Side-chain choices for a minibinder against RpfG

A helical surface that mixes aromatic, aliphatic and charged side chains poses a chemical problem: a binder must cover the oily groups while leaving the polar ones either a partner or access to water. Here that surface belongs to the cyclic di-GMP phosphodiesterase response regulator RpfG from Pelotomaculum.

Target sequence: MLNEINKLMIALNNYDFEIYRHSISVSYIACRIAYHLGLQDKDISIITNAALLHDIGKVKIDKSILSKKEQLTGREWSIIKRHPESGVVMLKPYSWAKELLVLILYHHERWDGKGYFGVEANDIPLGARIIAVADAFDAMRTSRPYKKGKAWDESLSEIEKNSGMQFDPYLTERIIRLAYLIF

Starting minibinder, 68 residues: MTEKEKEIIKLIKEAEELAKKPKTKKNKDKLAELLLQVNVVQVAAVHEPDGKFEGYFYALDILADFRK

Co-folded model of the target and the binder:
């Protein structure tokens, strides 16, 4: 397990350092959320590893598409939206990854059902709902060449603003209440 | 100070020194490995009393600045 995860992370770093950094950050944040929600150690481990590997499928995308500064075409966008499926395909051969697959597949699902596959509310696994919040928090905190990252409190406010739409409202309430412990 | 806190502080000091070096692929890869090591220790520390360490976010800032 650890040796294979390290090789996958090396491949991700060689592909794009920012995606590598982002994946590590999301892993840590998701771990903190899962722990402070009182999840069992097994579930914390599953969620942590799924978060670490959630973007691994992006290594299958032509980097020119991901690095594009211009607005993406509908075709290019549909290529990017396949990375959860590509990640599942890459990880499926590993027996240790079996419980990660559904979390990686659904990490772009929205509570309101408007995500990549249209899975909604409680049909989205809790671990995928946790990863979605962690992913969004890191993305908002991160400065980009064309956009400065948000402050810590602005990032939390944006997560709360999207409660019941993008994010699980019961999860979001707990995360905001525990924010000083989590983040 | 716990042993995991001491380890994180040591890794952060290594990252700070490495961030002063030229931005070669070798040095970027070493810094990326240090970030992964900080994450492994931070995740392992989640069950300890006072298990939150601010060093992880500081390491992210080092790497973000080095990437620029």
């Amino acid at each position: 397990m650890l040796n294979e995860i390290n090789k996958l992370m090396i491949a991700l770093n060689n592909y794009d350092f920012e995606i590598y950094r982002h994946s590590i950050s999301v892993s840590y944040i998701a771990c903190r959320i899962a722990y402070h929600l009182g999840l069992q150690d097994k579930d914390i481990s599953i969620i942590t590893n799924a978060a670490l590997l959630h973007d691994i499928g992006k290594v299958k995308i032509d980097k020119s598409i991901l690095s594009k500064k211009e607005q993406l075409t509908g075709r290019e966008w549909s290529i990017i939206k396949r990375h959860p499926e590509s990640g599942v395909v890459m990880l499926k051969p590993y027996s240790w990854a079996k419980e990660l697959l559904v979390l990686i597949l659904y990490h772009h699902e929205r509570w309101d059902g408007k995500g990549y596959f249209g899975v909604e509310a409680n049909d989205i696994p809790l671990g995928a709902r946790i990863i979605a919040v962690a992913d969004a928090f890191d993305a908002m905190r991160t400065s980009r060449p064309y956009k400065k990252g948000k402050a810590w409190d602005e990032s939390l406010s944006e997560i709360e603003k999207n409660s019941g739409m993008q994010f699980d409202p019961y999860l979001t309430e707990r995360i905001i209440r525990l924010a000083y412990l989590i983040f | 100070m716990t042993e995991k806190e001491k380890e994180i502080i040591k890794l952060i000091k290594e990252a700070e020194e490495l961030a002063k070096k030229p931005k070669t692929k070798k040095n970027k890869d070493k810094l990326a490995e240090l970030l992964l090591q900080v994450n492994v220790v931070q995740v392992a520390a989640v069950h300890e009393p006072d298990g939150k360490f601010e060093g992880y976010f500081y390491a992210l800032d080092i790497l973000a600045d080095f990437r620029k």

All interfaces here are modelled, and all effects on binding are computed from those models, not measured. Each variant is compared with its parent, the best design so far. Mutations always refer to the binder.

What happens with N39T, which shortens a helix 2 residue resting against target I24? The variant scores below the parent and has no reliably modelled pose. Threonine branches close to the backbone and suits helices poorly, and it may also lack the reach of asparagine's amide.

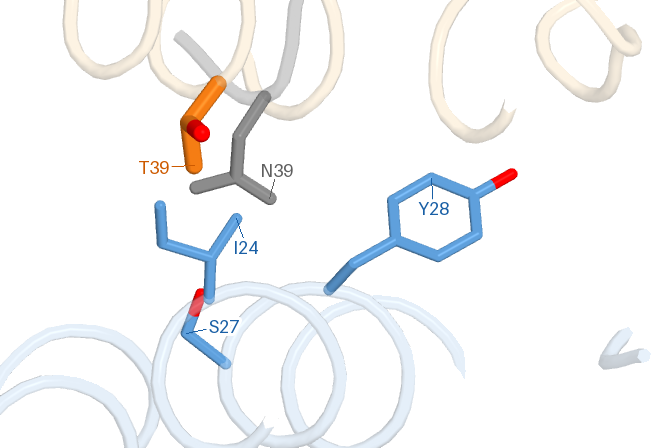
N39T near target I24, S27 and Y28, with the old side chain gray, the new one orange and target residues blue. Here and below, any dashes link polar atoms that lie close in one sampled model; the text counts only contacts that most of the models share.

How do E33M and L36S fare in helix 2, where the glutamate grazes target Y20 and the leucine lies against target I24? The pair is predicted to diminish binding. The new contacts are uncertain. Trading an oily leucine for a small polar serine plausibly uncovers I24, although the methionine could contribute too.

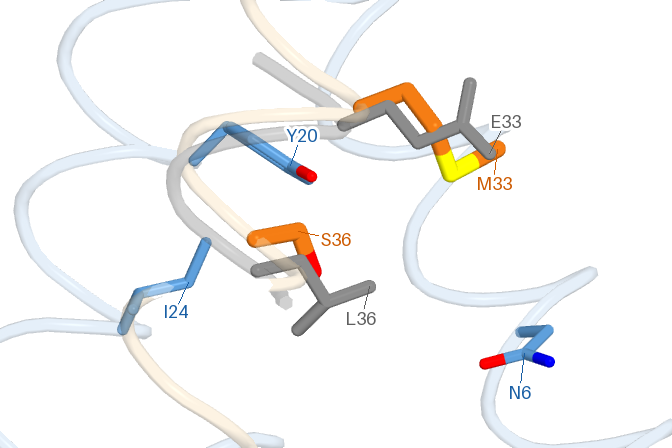
L36S and E33M, laid onto the parent's pose near target N6, Y20 and I24.

In the same helix, binder D29 hydrogen-bonds to target N13, and binder L35 meets target R21 and I24. What follows from D29P with L35S? This variant is inferior by the score, and its placement is unresolved. Proline cannot make aspartate's hydrogen bond and may disturb the helix, while serine offers less nonpolar surface.

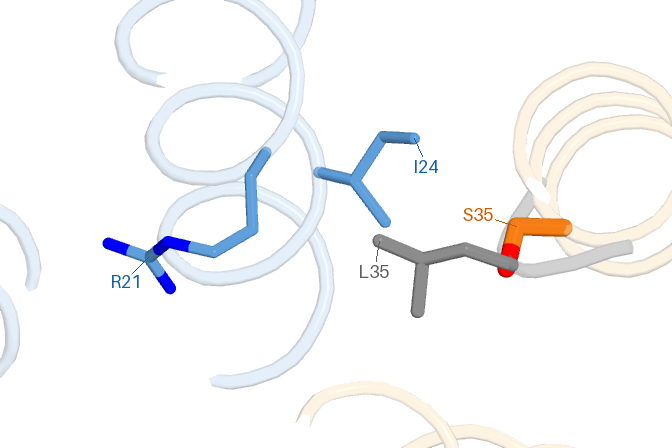
L35S beside target R21 and I24.

What about H47N with R67P? The loop histidine touches target Y35 and hydrogen-bonds to target D41, and the helix 3 arginine leans on target F17. The combination is predicted to be deleterious. No dependable pose emerges, but losing a ring beside Y35 or fraying the end of helix 3 could each be responsible.

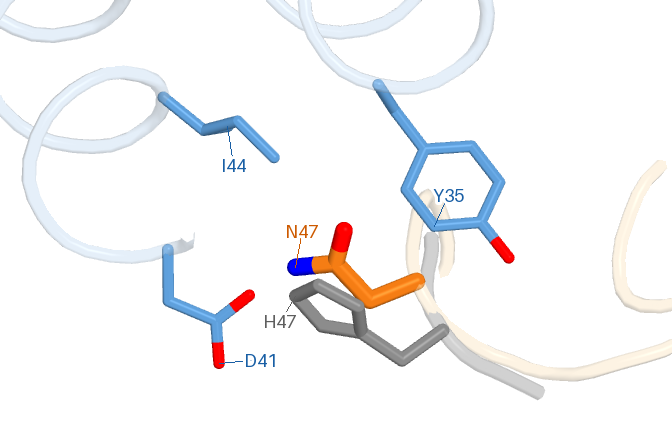
H47N, overlaid on the parent's pose near target Y35, D41 and I44.

Suppose L35F enlarges the residue facing target R21 and I24, while Y56V replaces a helix 3 tyrosine that contacts target I24, S25 and Y28 and hydrogen-bonds to the I24 backbone. What is the net effect? It is predicted to be roughly neutral, and the parent stays. Without a trustworthy pose, two harmless mutations cannot be told from two that cancel.

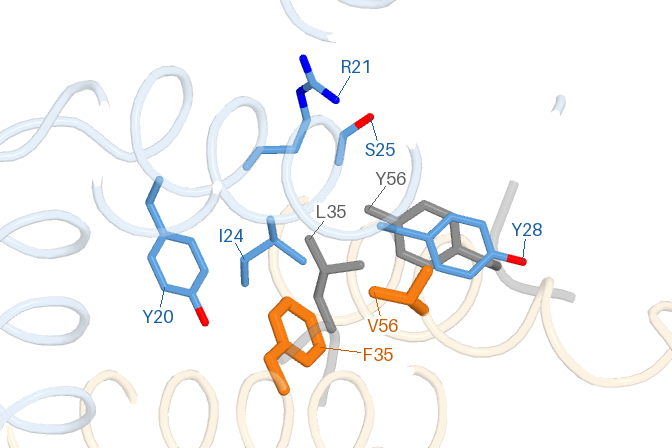
Y56V and L35F among target Y20, R21, I24, S25 and Y28.

Binder L63, in helix 3, sits against target F17. What does L63R do? It scores below the parent. The model leaves the complex uncertain, but a charged side chain is probably a poorer neighbor than leucine for that aromatic ring.

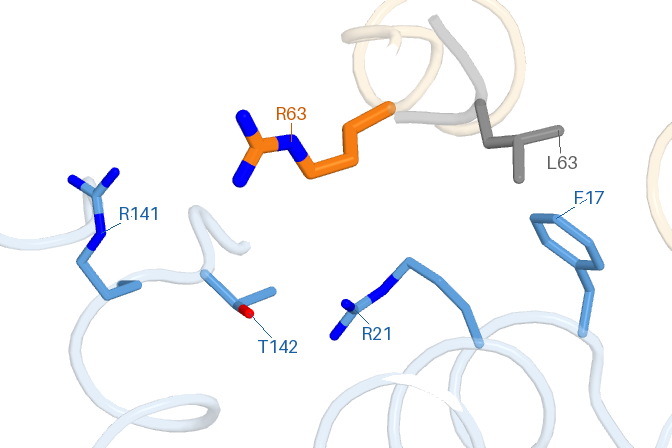
L63R, placed on the parent's pose near target F17, R21, R141 and T142.

And if L63R comes with L60V, which trims a helix 3 leucine touching target R21 and S25? The pair is predicted to diminish binding, again with no settled pose. Since L63R is unfavorable alone, the valine's own effect remains unclear.

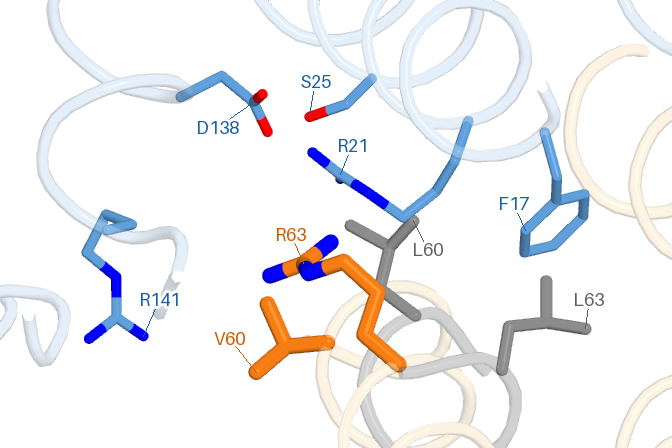
L63R and L60V, placed on the parent's pose near target F17, R21 and S25.

Binder Q42, in helix 2, lies against target Y28. How does Q42A compare? It scores far above the parent and is carried forward. Alanine still contacts Y28, and binder K52 gains packing against target F183. In this background, the smaller side chain may let the neighboring loop settle more closely.

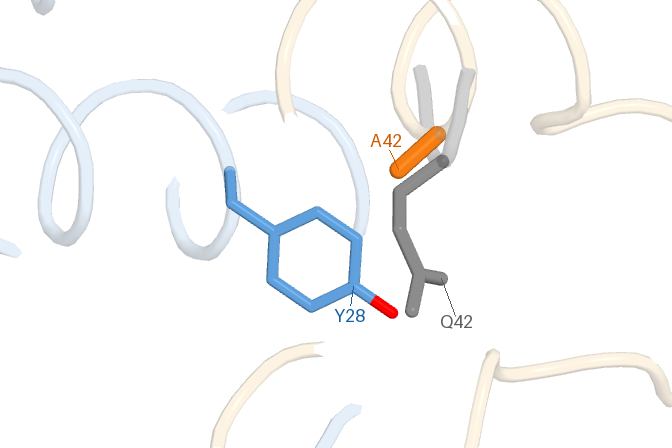
Q42A beside target Y28.

Neither binder K28 in helix 2 nor D50 in the loop touches the target consistently. What comes of K28L with D50F? The pair is predicted to boost binding, and both join the parent. Neither new side chain makes a lasting contact, so the interface does not explain the gain, and the credit cannot be divided.

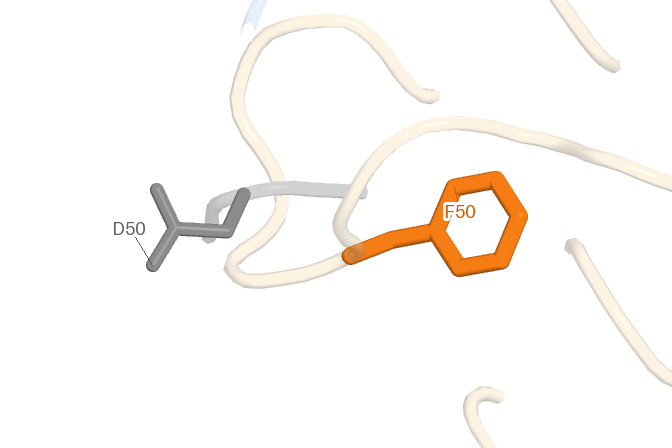
D50F, with the old binder laid onto the new pose and no target residue close enough to draw.

Early in helix 2, binder K25 brushes target N14 and binder D29 hydrogen-bonds to target N13. Where do K25Y and D29H leave the design? They put it far below the parent by the score. Tyrosine still only skims N14, while histidine hydrogen-bonds to N14 instead of N13. Compact aspartate may suit this polar edge better, though such modest contact changes hardly explain so large a drop.

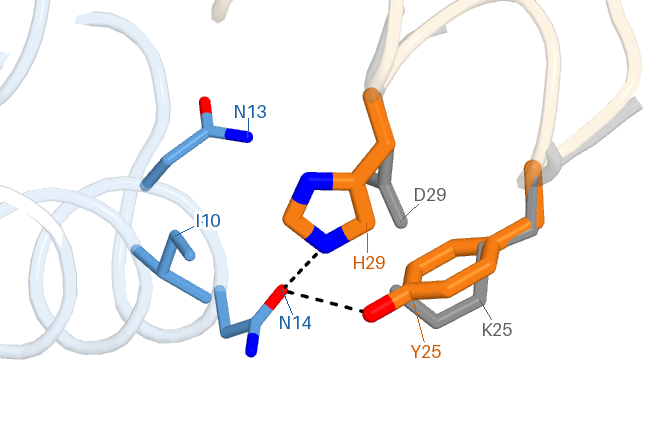
D29H and K25Y near target I10, N13 and N14.

How does the parent respond to K52G with Y56W? Its loop lysine rests on target F183, and its tyrosine touches target Y28 and hydrogen-bonds to the target I24 backbone. The pair is predicted to be strongly deleterious. Tryptophan contacts target I24, S25 and Y28, but glycine holds nothing steadily. Binder F57 also loses target Y28 and I29, and binder D61 loses a salt bridge to target R141. A looser loop or a helix displaced by the larger ring could be the cause.

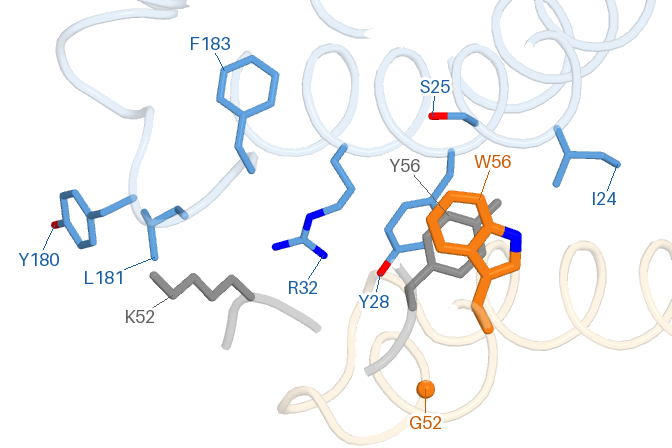
Y56W and K52G with target residues including I24, S25, Y28 and F183.

Binder L36 now touches target M9 and I24, and binder K52 still meets target F183. What do L36I and K52M bring? The variant is inferior by the score. Isoleucine keeps I24 but loses M9, and methionine gives up F183 for a glancing contact with target Y28. New packing of binder F53 against target Y28, R32 and W152 apparently does not compensate.

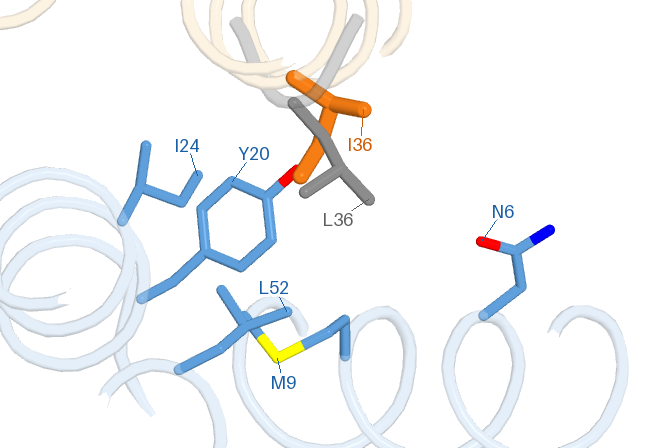
L36I among target N6, M9, Y20, I24 and L52.

What if L35A shrinks a leucine that now contacts target F17, Y20, R21 and I24, while A42Q restores glutamine against target Y28? The variant is superior by the score and becomes the parent. Alanine only grazes Y20, and glutamine keeps Y28. Binder D29 gains target I10 and a hydrogen bond to N14, and binder E33 reaches target N6, while binder L36 and F57 lose some packing. Less bulk at position 35 may let helix 2 reseat in a way that accommodates glutamine, but neither mutation is tested alone in this parent.

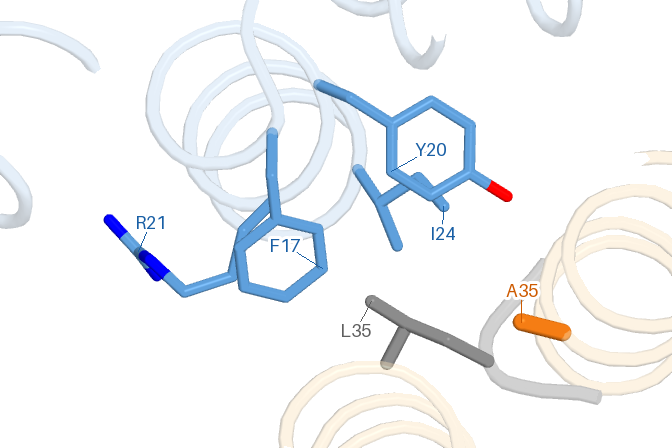
L35A near target F17, Y20, R21 and I24.

Binder H47 still touches target Y35 and hydrogen-bonds to target D41. What is the effect of H47W? It is predicted to diminish binding sharply. Tryptophan keeps the hydrogen bond and lies against target D41 and I44, but it leaves Y35 and the pose shifts. Binder K52 loses target R32 and its hydrogen bonds to the backbone of target Y180 and F183. The larger ring seems to pull the loop out of place.

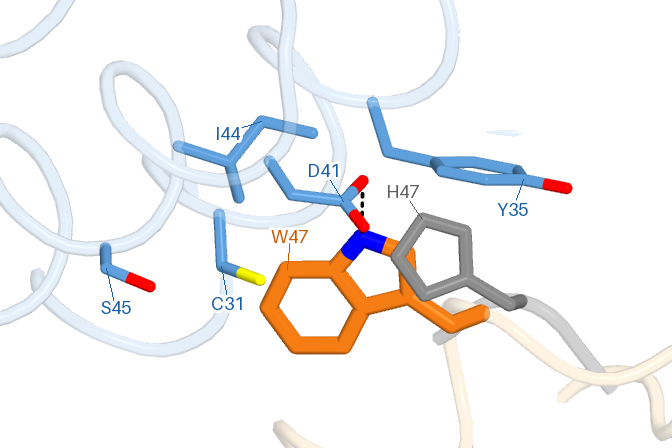
H47W among target C31, Y35, D41, I44 and S45.

How does H47K fare alongside V43M, which lengthens a helix 2 valine touching target C31 and T48? The pair scores below the parent. Lysine keeps target Y35 and forms a salt bridge with target D41, and methionine adds target S27 and Y28. These contacts do not explain the decline, though ordering two flexible side chains may carry a cost.

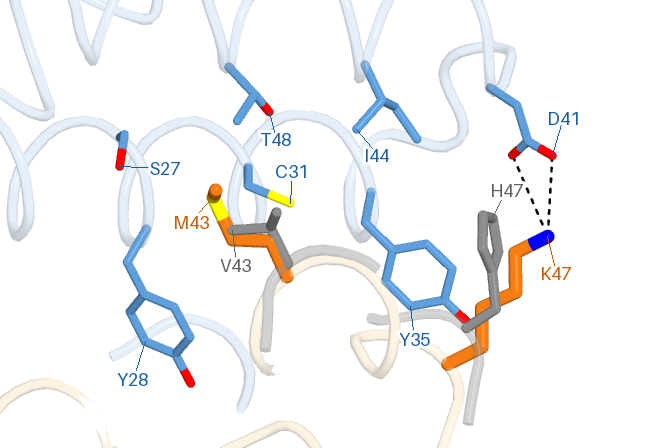
V43M and H47K near target S27, Y28, C31, Y35, D41 and T48.

Binder A32 sits against target N13 and Y20, with a hydrogen bond from its backbone to Y20, and binder A35 brushes the same tyrosine. What results from A32F with A35F? The variant scores far below the parent and cannot be placed with confidence. Two rings probably crowd a close approach between helices. Position 32 is the likelier culprit, since phenylalanine at 35 appears in an earlier neutral pair, albeit in another background.

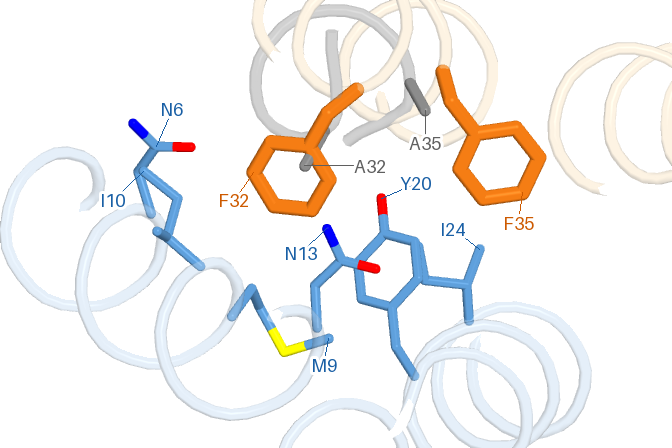
A32F and A35F near target N6, M9, I10, N13, Y20 and I24.

The best design overall carries K28L, L35A and D50F, with position 42 back at glutamine. It scores far above the start, and its interface is predicted with confidence.

Final sequence: MTEKEKEIIKLIKEAEELAKKPKTKKNLDKLAELALQVNVVQVAAVHEPFGKFEGYFYALDILADFRK

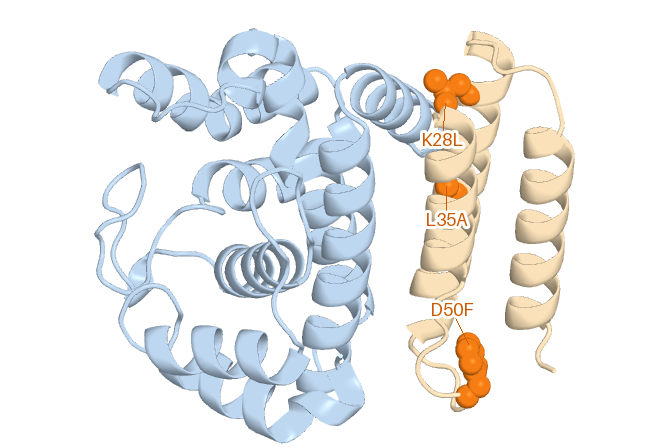
The final complex, with the target pale blue, the binder pale orange and side chains that differ from the start as orange spheres.

The predictions favor a binder whose helix 2 presents small side chains at 32 and 35 toward target Y20, aspartate at 29 near target N14, and leucine at 36 against target M9. Further along, they favor asparagine at 39, which hydrogen-bonds to target S27 in the final model, and compact valine at 43. The choice between alanine and glutamine at 42 may depend on its neighbors.

In the loop, the predictions favor histidine at 47 against target Y35 and D41, and lysine at 52 reaching the target's C-terminal backbone. Helix 3 covers target F17, Y20, I24 and Y28 with binder Y56, L60 and L63, although the tyrosine is not shown to be essential. Single mutations argue against threonine at 39, tryptophan at 47 and arginine at 63. Paired mutations argue, less firmly, against helical prolines, bulk at 32 and replacing the lysine at 52.